User: What is the target, and where does the binder sit?

Advisor: The target is an exo-alpha-sialidase from Calorimonas adulescens. The site spans several largely hydrophobic strands, neighboring loops and a short helical stretch.

User: Here are the sequences.

Target: MEERPGQLWSDVKGNINQVYSRVLTGIGFANDKIGFLCFRYESADFTPAICRTQDGWITWKKVSITLPSKFDGYGITPLSPAFDGLHDTLPLLLYREDGTNFIIYLTSNDYGKTWTYDETSQSS

Starting 89-residue minibinder: QKLVNLSEKTFRNAIEFIFDALQELLDGPSTENLILFIIFLKQVAKNYKKKKKATDKFLKQLDDIEKGGGSASALLDIIEEFFKEVFNQ

Co-folded model of the target and the binder:
Amino acid sequence: MEERPGQLWSDVKGNINQVYSRVLTGIGFANDKIGFLCFRYESADFTPAICRTQDGWITWKKVSITLPSKFDGYGITPLSPAFDGLHDTLPLLLYREDGTNFIIYLTSNDYGKTWTYDETSQSS
Amino acid sequence: QKLVNLSEKTFRNAIEFIFDALQELLDGPSTENLILFIIFLKQVAKNYKKKKKATDKFLKQLDDIEKGGGSASALLDIIEEFFKEVFNQ
């Protein structure tokens, strides 16, 4: 796969170009090689995309997350992850059609390869 | 967020992706918030420590558009100018 200047990068990064109905909602950098692109969907057909690179924004892979069942039924908008080296966080905006919305935080200790929900890590 | 020192290659990839995503906004239906794109561009530019004059000018232009209520086409114009200054010298 080859990048072209002034072209949409998603067509070089595998299936990320297949998200035309998705909205970019977050970016993040753990270091020069590891970074994130986060998307929400315009429709309910697919889950939001949390895409991770480990080769300096050349190739991308989706990261799966699993939330406790108490969050079933919410739409999810992933925001910009923040990396400080030990307690990396990924904010998720949870929402539903009755207007309820709030943010939860996932944490990582492996530069965003995995993200976990920990009740004790949430800010009040 | 801790600032990282992006290489020229990674910085170029990030700016070009955001530019292409914004250009898609102009060419079709979109619900994107222009302010959000400005925030993303500032995040990327702050993590690149080379070409300080061009980068500082770019950050000021982004601030001006954010405060003045500029358009997506104005934003694309300053991104193109910035790209030429940083990568084409």

How are mutants compared?

Advisor: Every structure and every effect on binding comes from computational modelling of the complex, not from measurement. Each mutant alters the binder and is compared with the reference, the best design so far.

User: What does L6V+A14Y do?

Advisor: Binder Leu6, in the opening loop, rests on target Phe29, while Ala14 in helix 1 lies against target Phe29 and Trp57. The pair is predicted to diminish binding sharply, and no reliable bound arrangement emerges. Tyrosine may be too large for alanine's space between two rings, though shortening Leu6 could also contribute.

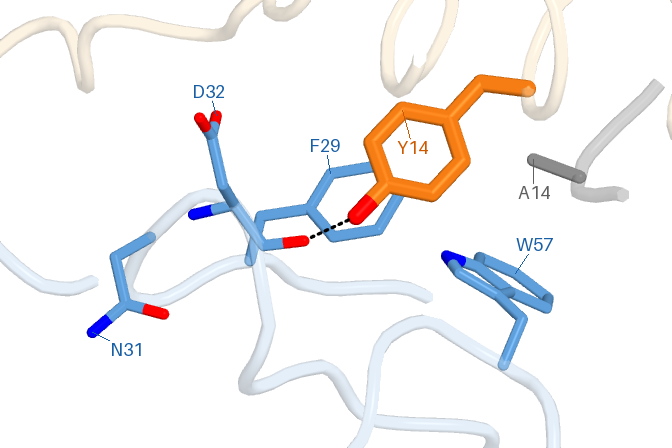
A14Y near target Phe29 and Trp57, with the old side chain gray, the new one orange and target residues blue. Each close-up shows one of several predicted models, with close polar atoms joined by dashes; a bond that most other predictions lack is treated as absent in the text.

User: What about T10H+E16L?

Advisor: In binder helix 1, Thr10 hydrogen-bonds to the backbone and side chain of target Asp32 and touches Trp57; Glu16 only grazes target residues 4 to 6. Predicted binding is greatly diminished, and the binder cannot be placed with confidence. Histidine probably cannot reproduce the bonds of threonine's compact hydroxyl, but the two changes are not separated.

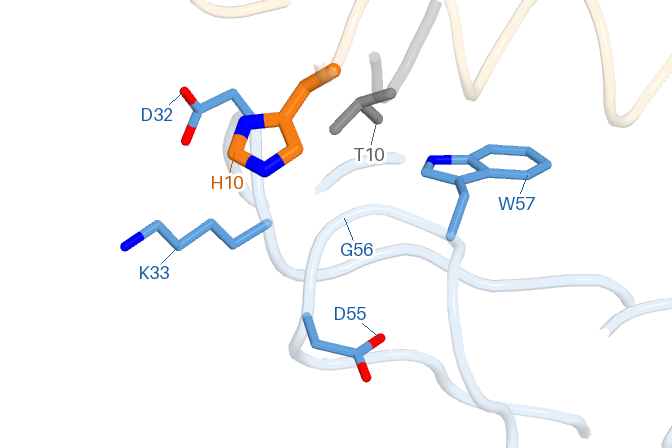
T10H beside target Asp32, Gly56 and Trp57.

User: And K2H+N33E?

Advisor: Binder Lys2 brushes target Phe83, and Asn33 in helix 2 has no lasting contact. This mutant is predicted to boost binding and becomes the reference. His2 lies against target Asp84 and hydrogen-bonds to its backbone, while Glu33 just reaches target Val23. Binder Gln1 loses its bonds to the backbones of target Phe29 and Phe83. The new loop contact may outweigh that loss, although either change could be responsible.

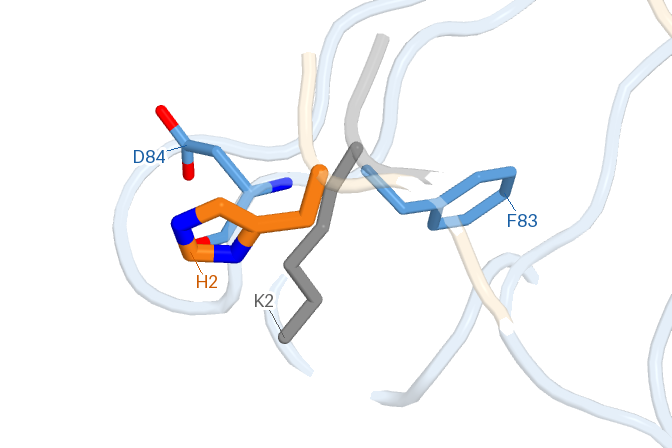
K2H with target Phe83 and Asp84.

User: How does T10N+A21W fare?

Advisor: Binder Thr10 bonds to target Asp32 and touches Trp57, whereas Ala21 in helix 1 has no regular partner. Together the changes are predicted to diminish binding. Asn10 keeps the Asp32 bonds but trades target Trp57 for Gly56. Trp21 reaches target Lys13, Leu24 and Phe39, while binder Phe17 exchanges Phe39 for Lys13 and His2 loses its bond to target Asp84. The added bulk, the altered position 10, or both may unsettle existing contacts.

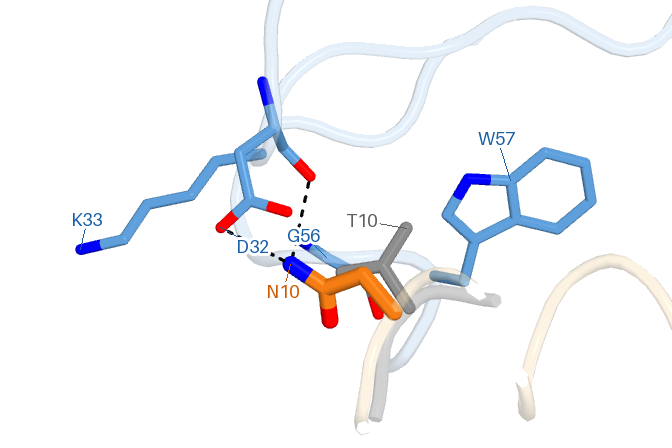
T10N among target Asp32, Gly56 and Trp57.

User: What happens with E16R+E24D?

Advisor: In binder helix 1, Glu16 has no persistent contact here, and Glu24 leans on target Lys13 in a salt bridge. Predicted binding is essentially unchanged, so the reference stays. Asp24 keeps the bridge and Arg16 only skims target Arg4. Binder Gln1 regains its bonds, but His2 loses its own and Glu33 nears the like-charged target Glu42, so gains and losses may cancel.

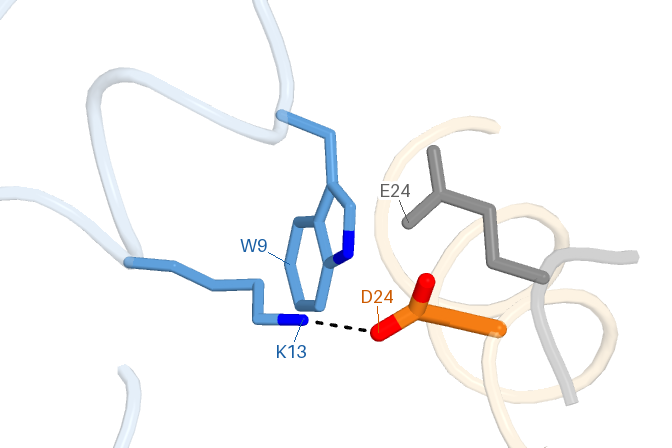
E24D near target Trp9 and Lys13.

User: And V4A+Q43M?

Advisor: Binder Val4 sits against target Phe29 and Asn31; Gln43 in helix 2 lightly touches target Ile27 and Ser80. The mutant is predicted to diminish binding. Met43 settles on Ile27, but Ala4 loses steady contact and binder His2 drops its bond to target Asp84. A less well supported opening loop could outweigh what methionine adds.

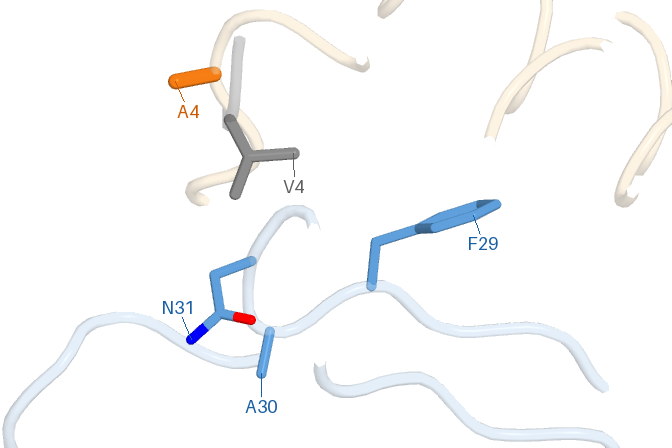
V4A beside target Phe29, Ala30 and Asn31.

User: What does D20E do alone?

Advisor: Binder Asp20, in helix 1, rests against target Trp9. Lengthening it leaves predicted binding about level. Glu20 only grazes target Leu8 and Trp9, and binder His2 loses its bond to target Asp84, suggesting that neither original contact is decisive.

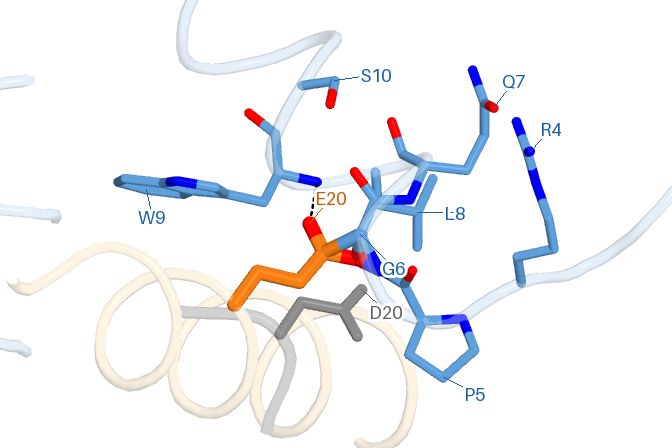
D20E near target Leu8 and Trp9.

User: What about D20F+E33R?

Advisor: Binder Asp20 touches target Trp9, and Glu33 brushes target Val23. No appreciable change in binding is predicted, and neither change is kept. Phe20 lies on target Gly6, Arg33 forms a salt bridge with target Glu42, and binder Gln43 closes onto target Ile27. These contacts may be too peripheral to add much, since water competes well for exposed charges.

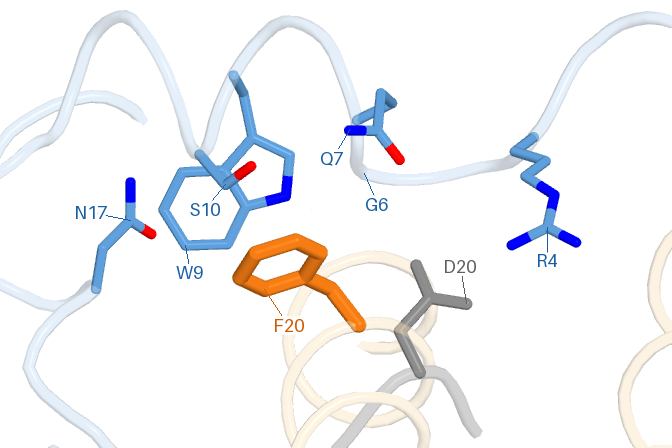
D20F with target Gly6 and Trp9.

User: How does A21Y fare?

Advisor: Binder Ala21 makes no sustained contact. Tyrosine there is predicted to boost binding and joins the reference. It lies against target Leu24 and Phe39 and hydrogen-bonds to the backbones of target Arg22 and Leu24. Binder Phe17 gives up Phe39, while Gln43 settles on target Ile27. Tyrosine plausibly fits because its ring covers hydrophobic surface while its hydroxyl, which tryptophan lacks, meets the strand's polar backbone.

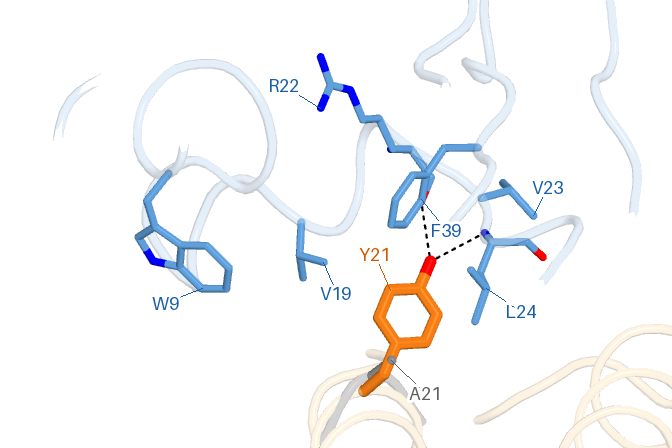
A21Y among target Arg22, Leu24 and Phe39.

User: And Q1M+E24P?

Advisor: In this reference, binder Gln1 touches target Ala82 and Glu24 has no stable partner. Modelled binding is diminished. Neither new residue holds a contact, and the binder shifts, bringing its Asn47 onto target Phe29. Proline lacks a backbone hydrogen-bond donor and may distort helix 1, though the lost Gln1 contact could matter too.

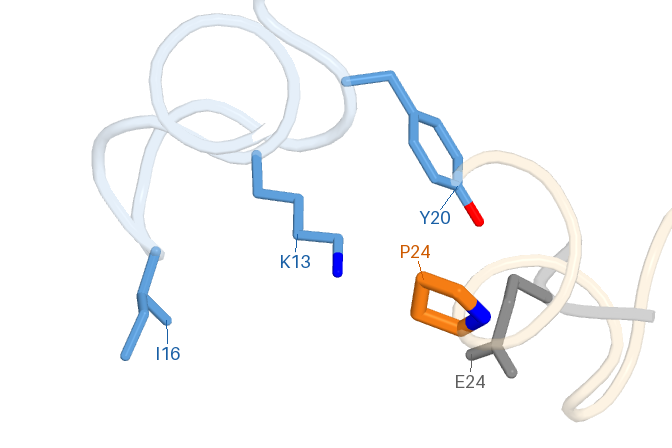
E24P near target Lys13, Ile16 and Tyr20.

User: What does V4Q+V44W do?

Advisor: Binder Val4 and, in helix 2, Val44 both touch target Phe29, with Val4 also reaching Asn31. Predicted binding stays about the same, as does the reference. Gln4 skims target residues 29 to 32, and Trp44 finds no steady partner. The binder repositions: its Ile18 gains target Ile27 and Leu37 and its Phe17 gains Trp60, while helix 1 loses contacts with target Phe29 and Trp57. One packing arrangement apparently substitutes for another.

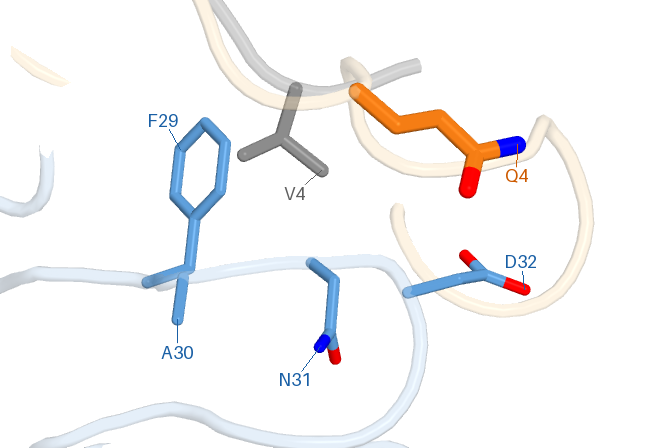
V4Q beside target Phe29, Asn31 and Asp32.

User: What about E24D+F40L?

Advisor: Binder Glu24 is unengaged, while Phe40 in helix 2 spans the target strand from Leu24 to Ile27. These changes are predicted to diminish binding. Asp24 forms a salt bridge with target Lys13, but Leu40 misses target Thr25. Binder Ala14 leaves target Phe29, and Tyr21 gains target Ile16 but loses its Leu24 bond. Thinner coverage of the strand is a plausible cause, given that E24D appears earlier in a neutral pair.

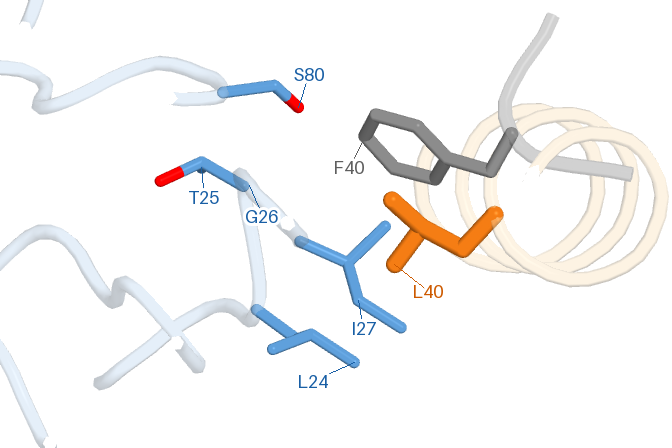
F40L over target Leu24, Thr25, Gly26 and Ile27.

User: And L36Y+F40L?

Advisor: Binder Leu36 grazes target Leu24, a helical turn from Phe40 on that same strand. The prediction is for roughly unchanged binding, so the reference holds. Leu40 now contacts all of target Leu24 to Ile27, and Tyr36 covers Thr25. Binder Phe17 gains target Val12 and Phe39, although Tyr21 again loses its Leu24 bond. A ring at 36 may compensate for the one removed at 40.

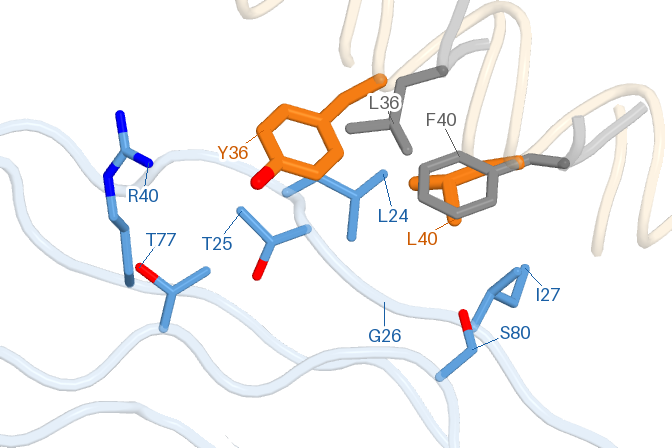
L36Y+F40L along target Leu24, Thr25, Gly26 and Ile27.

User: How does I18L+V44A fare?

Advisor: Binder Ile18, in helix 1, just reaches target Ile27, and Val44 rests on target Phe29. A boost in binding is predicted, and both changes enter the reference. Leu18 brushes target Leu24, while Ala44 still touches Phe29. The helices might seat more comfortably, but such similar contacts do not explain the gain.

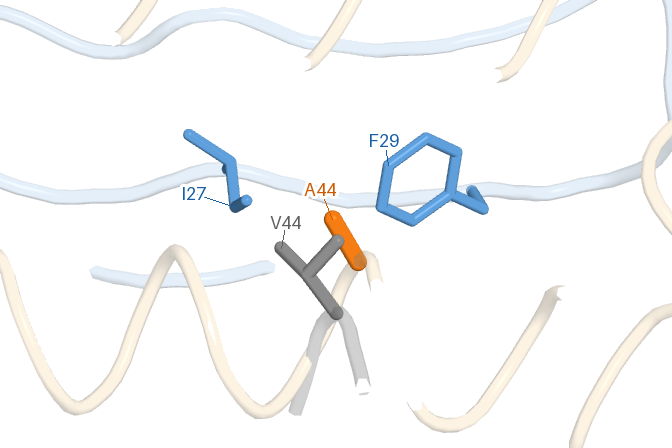
V44A near target Ile27 and Phe29.

User: What does S7H do?

Advisor: Binder Ser7, just before helix 1, hydrogen-bonds to target Asp32 through both backbone and side chain. Histidine is predicted to diminish binding severely. Both kinds of bond survive, yet the binder moves: its Ala14 leaves target Phe29, and Phe40 slides off target Leu24 and Thr25 toward Phe29, with binder Leu36 and Phe37 filling in. Accommodating a larger residue at Asp32 seems to displace the wider interface.

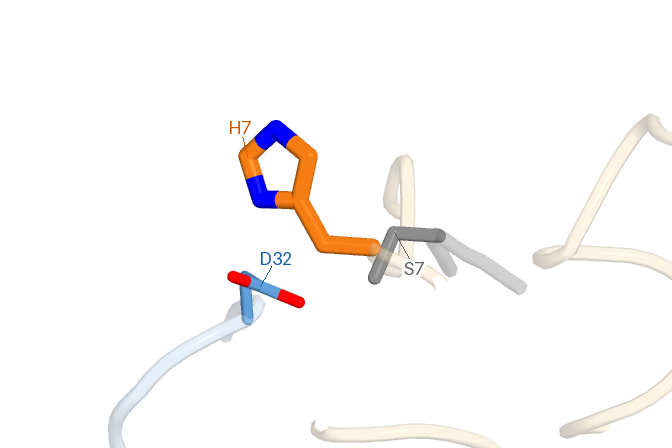
S7H beside target Asp32.

User: What about L34V+F83R?

Advisor: Neither binder Leu34 in helix 2 nor binder Phe83 in helix 4 has a lasting target contact. The pair is predicted to boost binding and is carried forward. Val34 and Arg83 have none either, although binder Phe37 now meets target Leu24. The effect may be indirect, and the contacts leave its cause unclear.

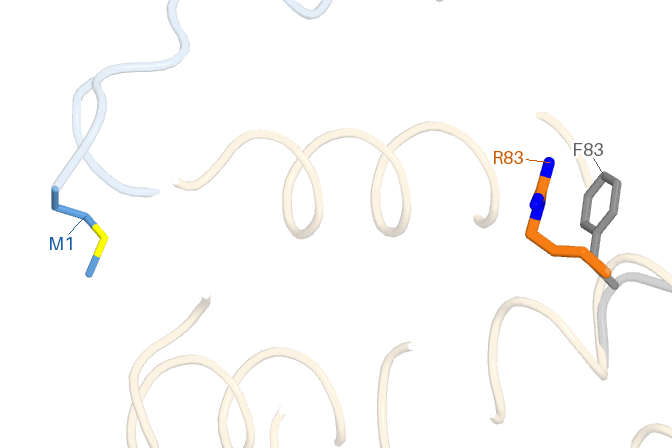
The binder's F83R with target Met1.

User: And H2K+Y21A?

Advisor: Binder His2 pairs backbone to backbone with target Phe83 and touches Asp84; Tyr21 rests on target Leu24 and bonds to its backbone. Restoring the starting residues makes little difference to predicted binding, so His2 and Tyr21 stay. Lys2 keeps the same contacts, Ala21 has none, and binder Gln1 gains target Phe83. Backbone pairing can tolerate different side chains, but the contacts do not show why tyrosine now seems dispensable.

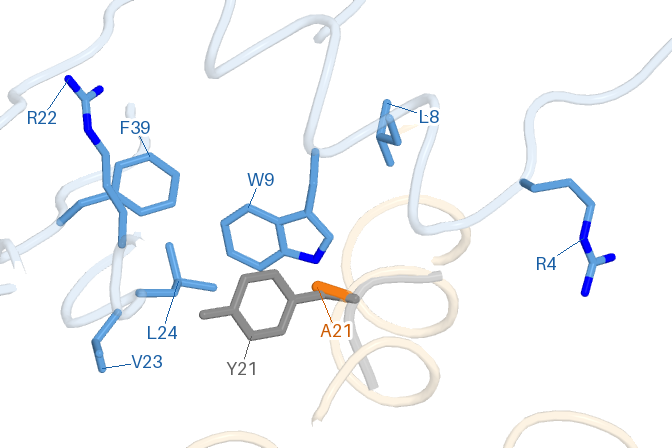
Y21A near target Arg22, Leu24 and Phe39.

User: What happens with D20W+S30F?

Advisor: Binder Asp20 and the loop residue Ser30 have no consistent contacts in this reference. The mutant is predicted to diminish binding and is not kept. Trp20 lies against target Trp9, Phe30 finds no partner, and binder Glu33 gains target Val23 and a salt bridge with Arg40. These added contacts do not account for the loss.

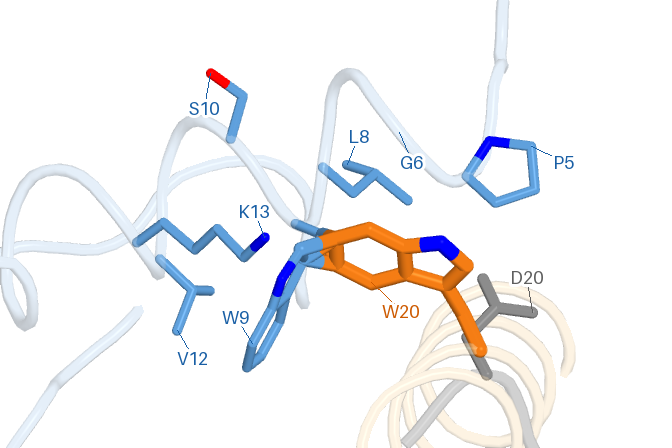
D20W beside target Leu8 and Trp9.

User: Which design comes out best overall?

Advisor: The one carrying K2H+I18L+A21Y+N33E+L34V+V44A+F83R. Together these changes are predicted to boost binding greatly over the start, with a confidently modelled interface.

Its sequence: QHLVNLSEKTFRNAIEFLFDYLQELLDGPSTEEVILFIIFLKQAAKNYKKKKKATDKFLKQLDDIEKGGGSASALLDIIEEFRKEVFNQ

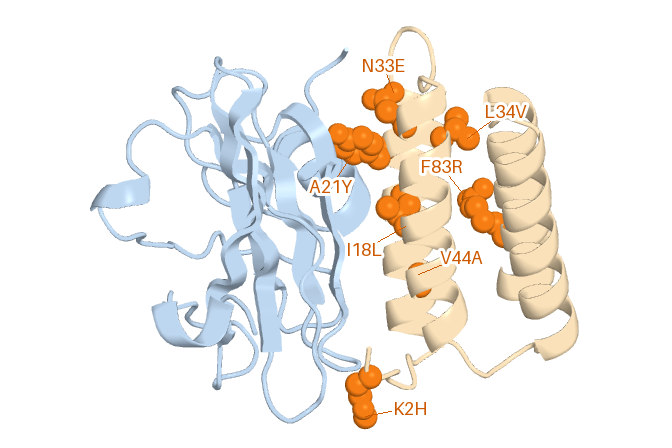
The whole final complex, with the target pale blue, the binder pale orange and side chains that differ from the start as orange spheres.

User: What does this target want from a binder?

Advisor: The predictions favor small hydroxyl side chains, binder Ser7 and Thr10, at target Asp32, next to a fitted hydrophobic surface. There, binder Leu6, Ala14 and Ala44 meet target Phe29, Asn13 and Ala14 meet target Trp57, and Phe17 contacts target Trp9, Leu37 and Trp57.

They also favor broad coverage of target Leu24 to Ile27, supplied by binder Phe40 with Phe37 and Gln43; leucine at 40 is tolerated alongside Tyr36. Binder Tyr21 offers a ring and a hydroxyl to target Leu24, though its benefit appears to depend on context. The binder's first two residues hold target Ala82 to Asp84, partly through backbone pairing.

The predictions argue against histidine at binder position 7 and, less certainly because the changes come in pairs, against bulk at 10 or 14, alanine at 4 and proline at 24. Mutants adding salt bridges or a ring at 20 bring no predicted gain, so the modelling favors preserving the central fit over collecting extra contacts.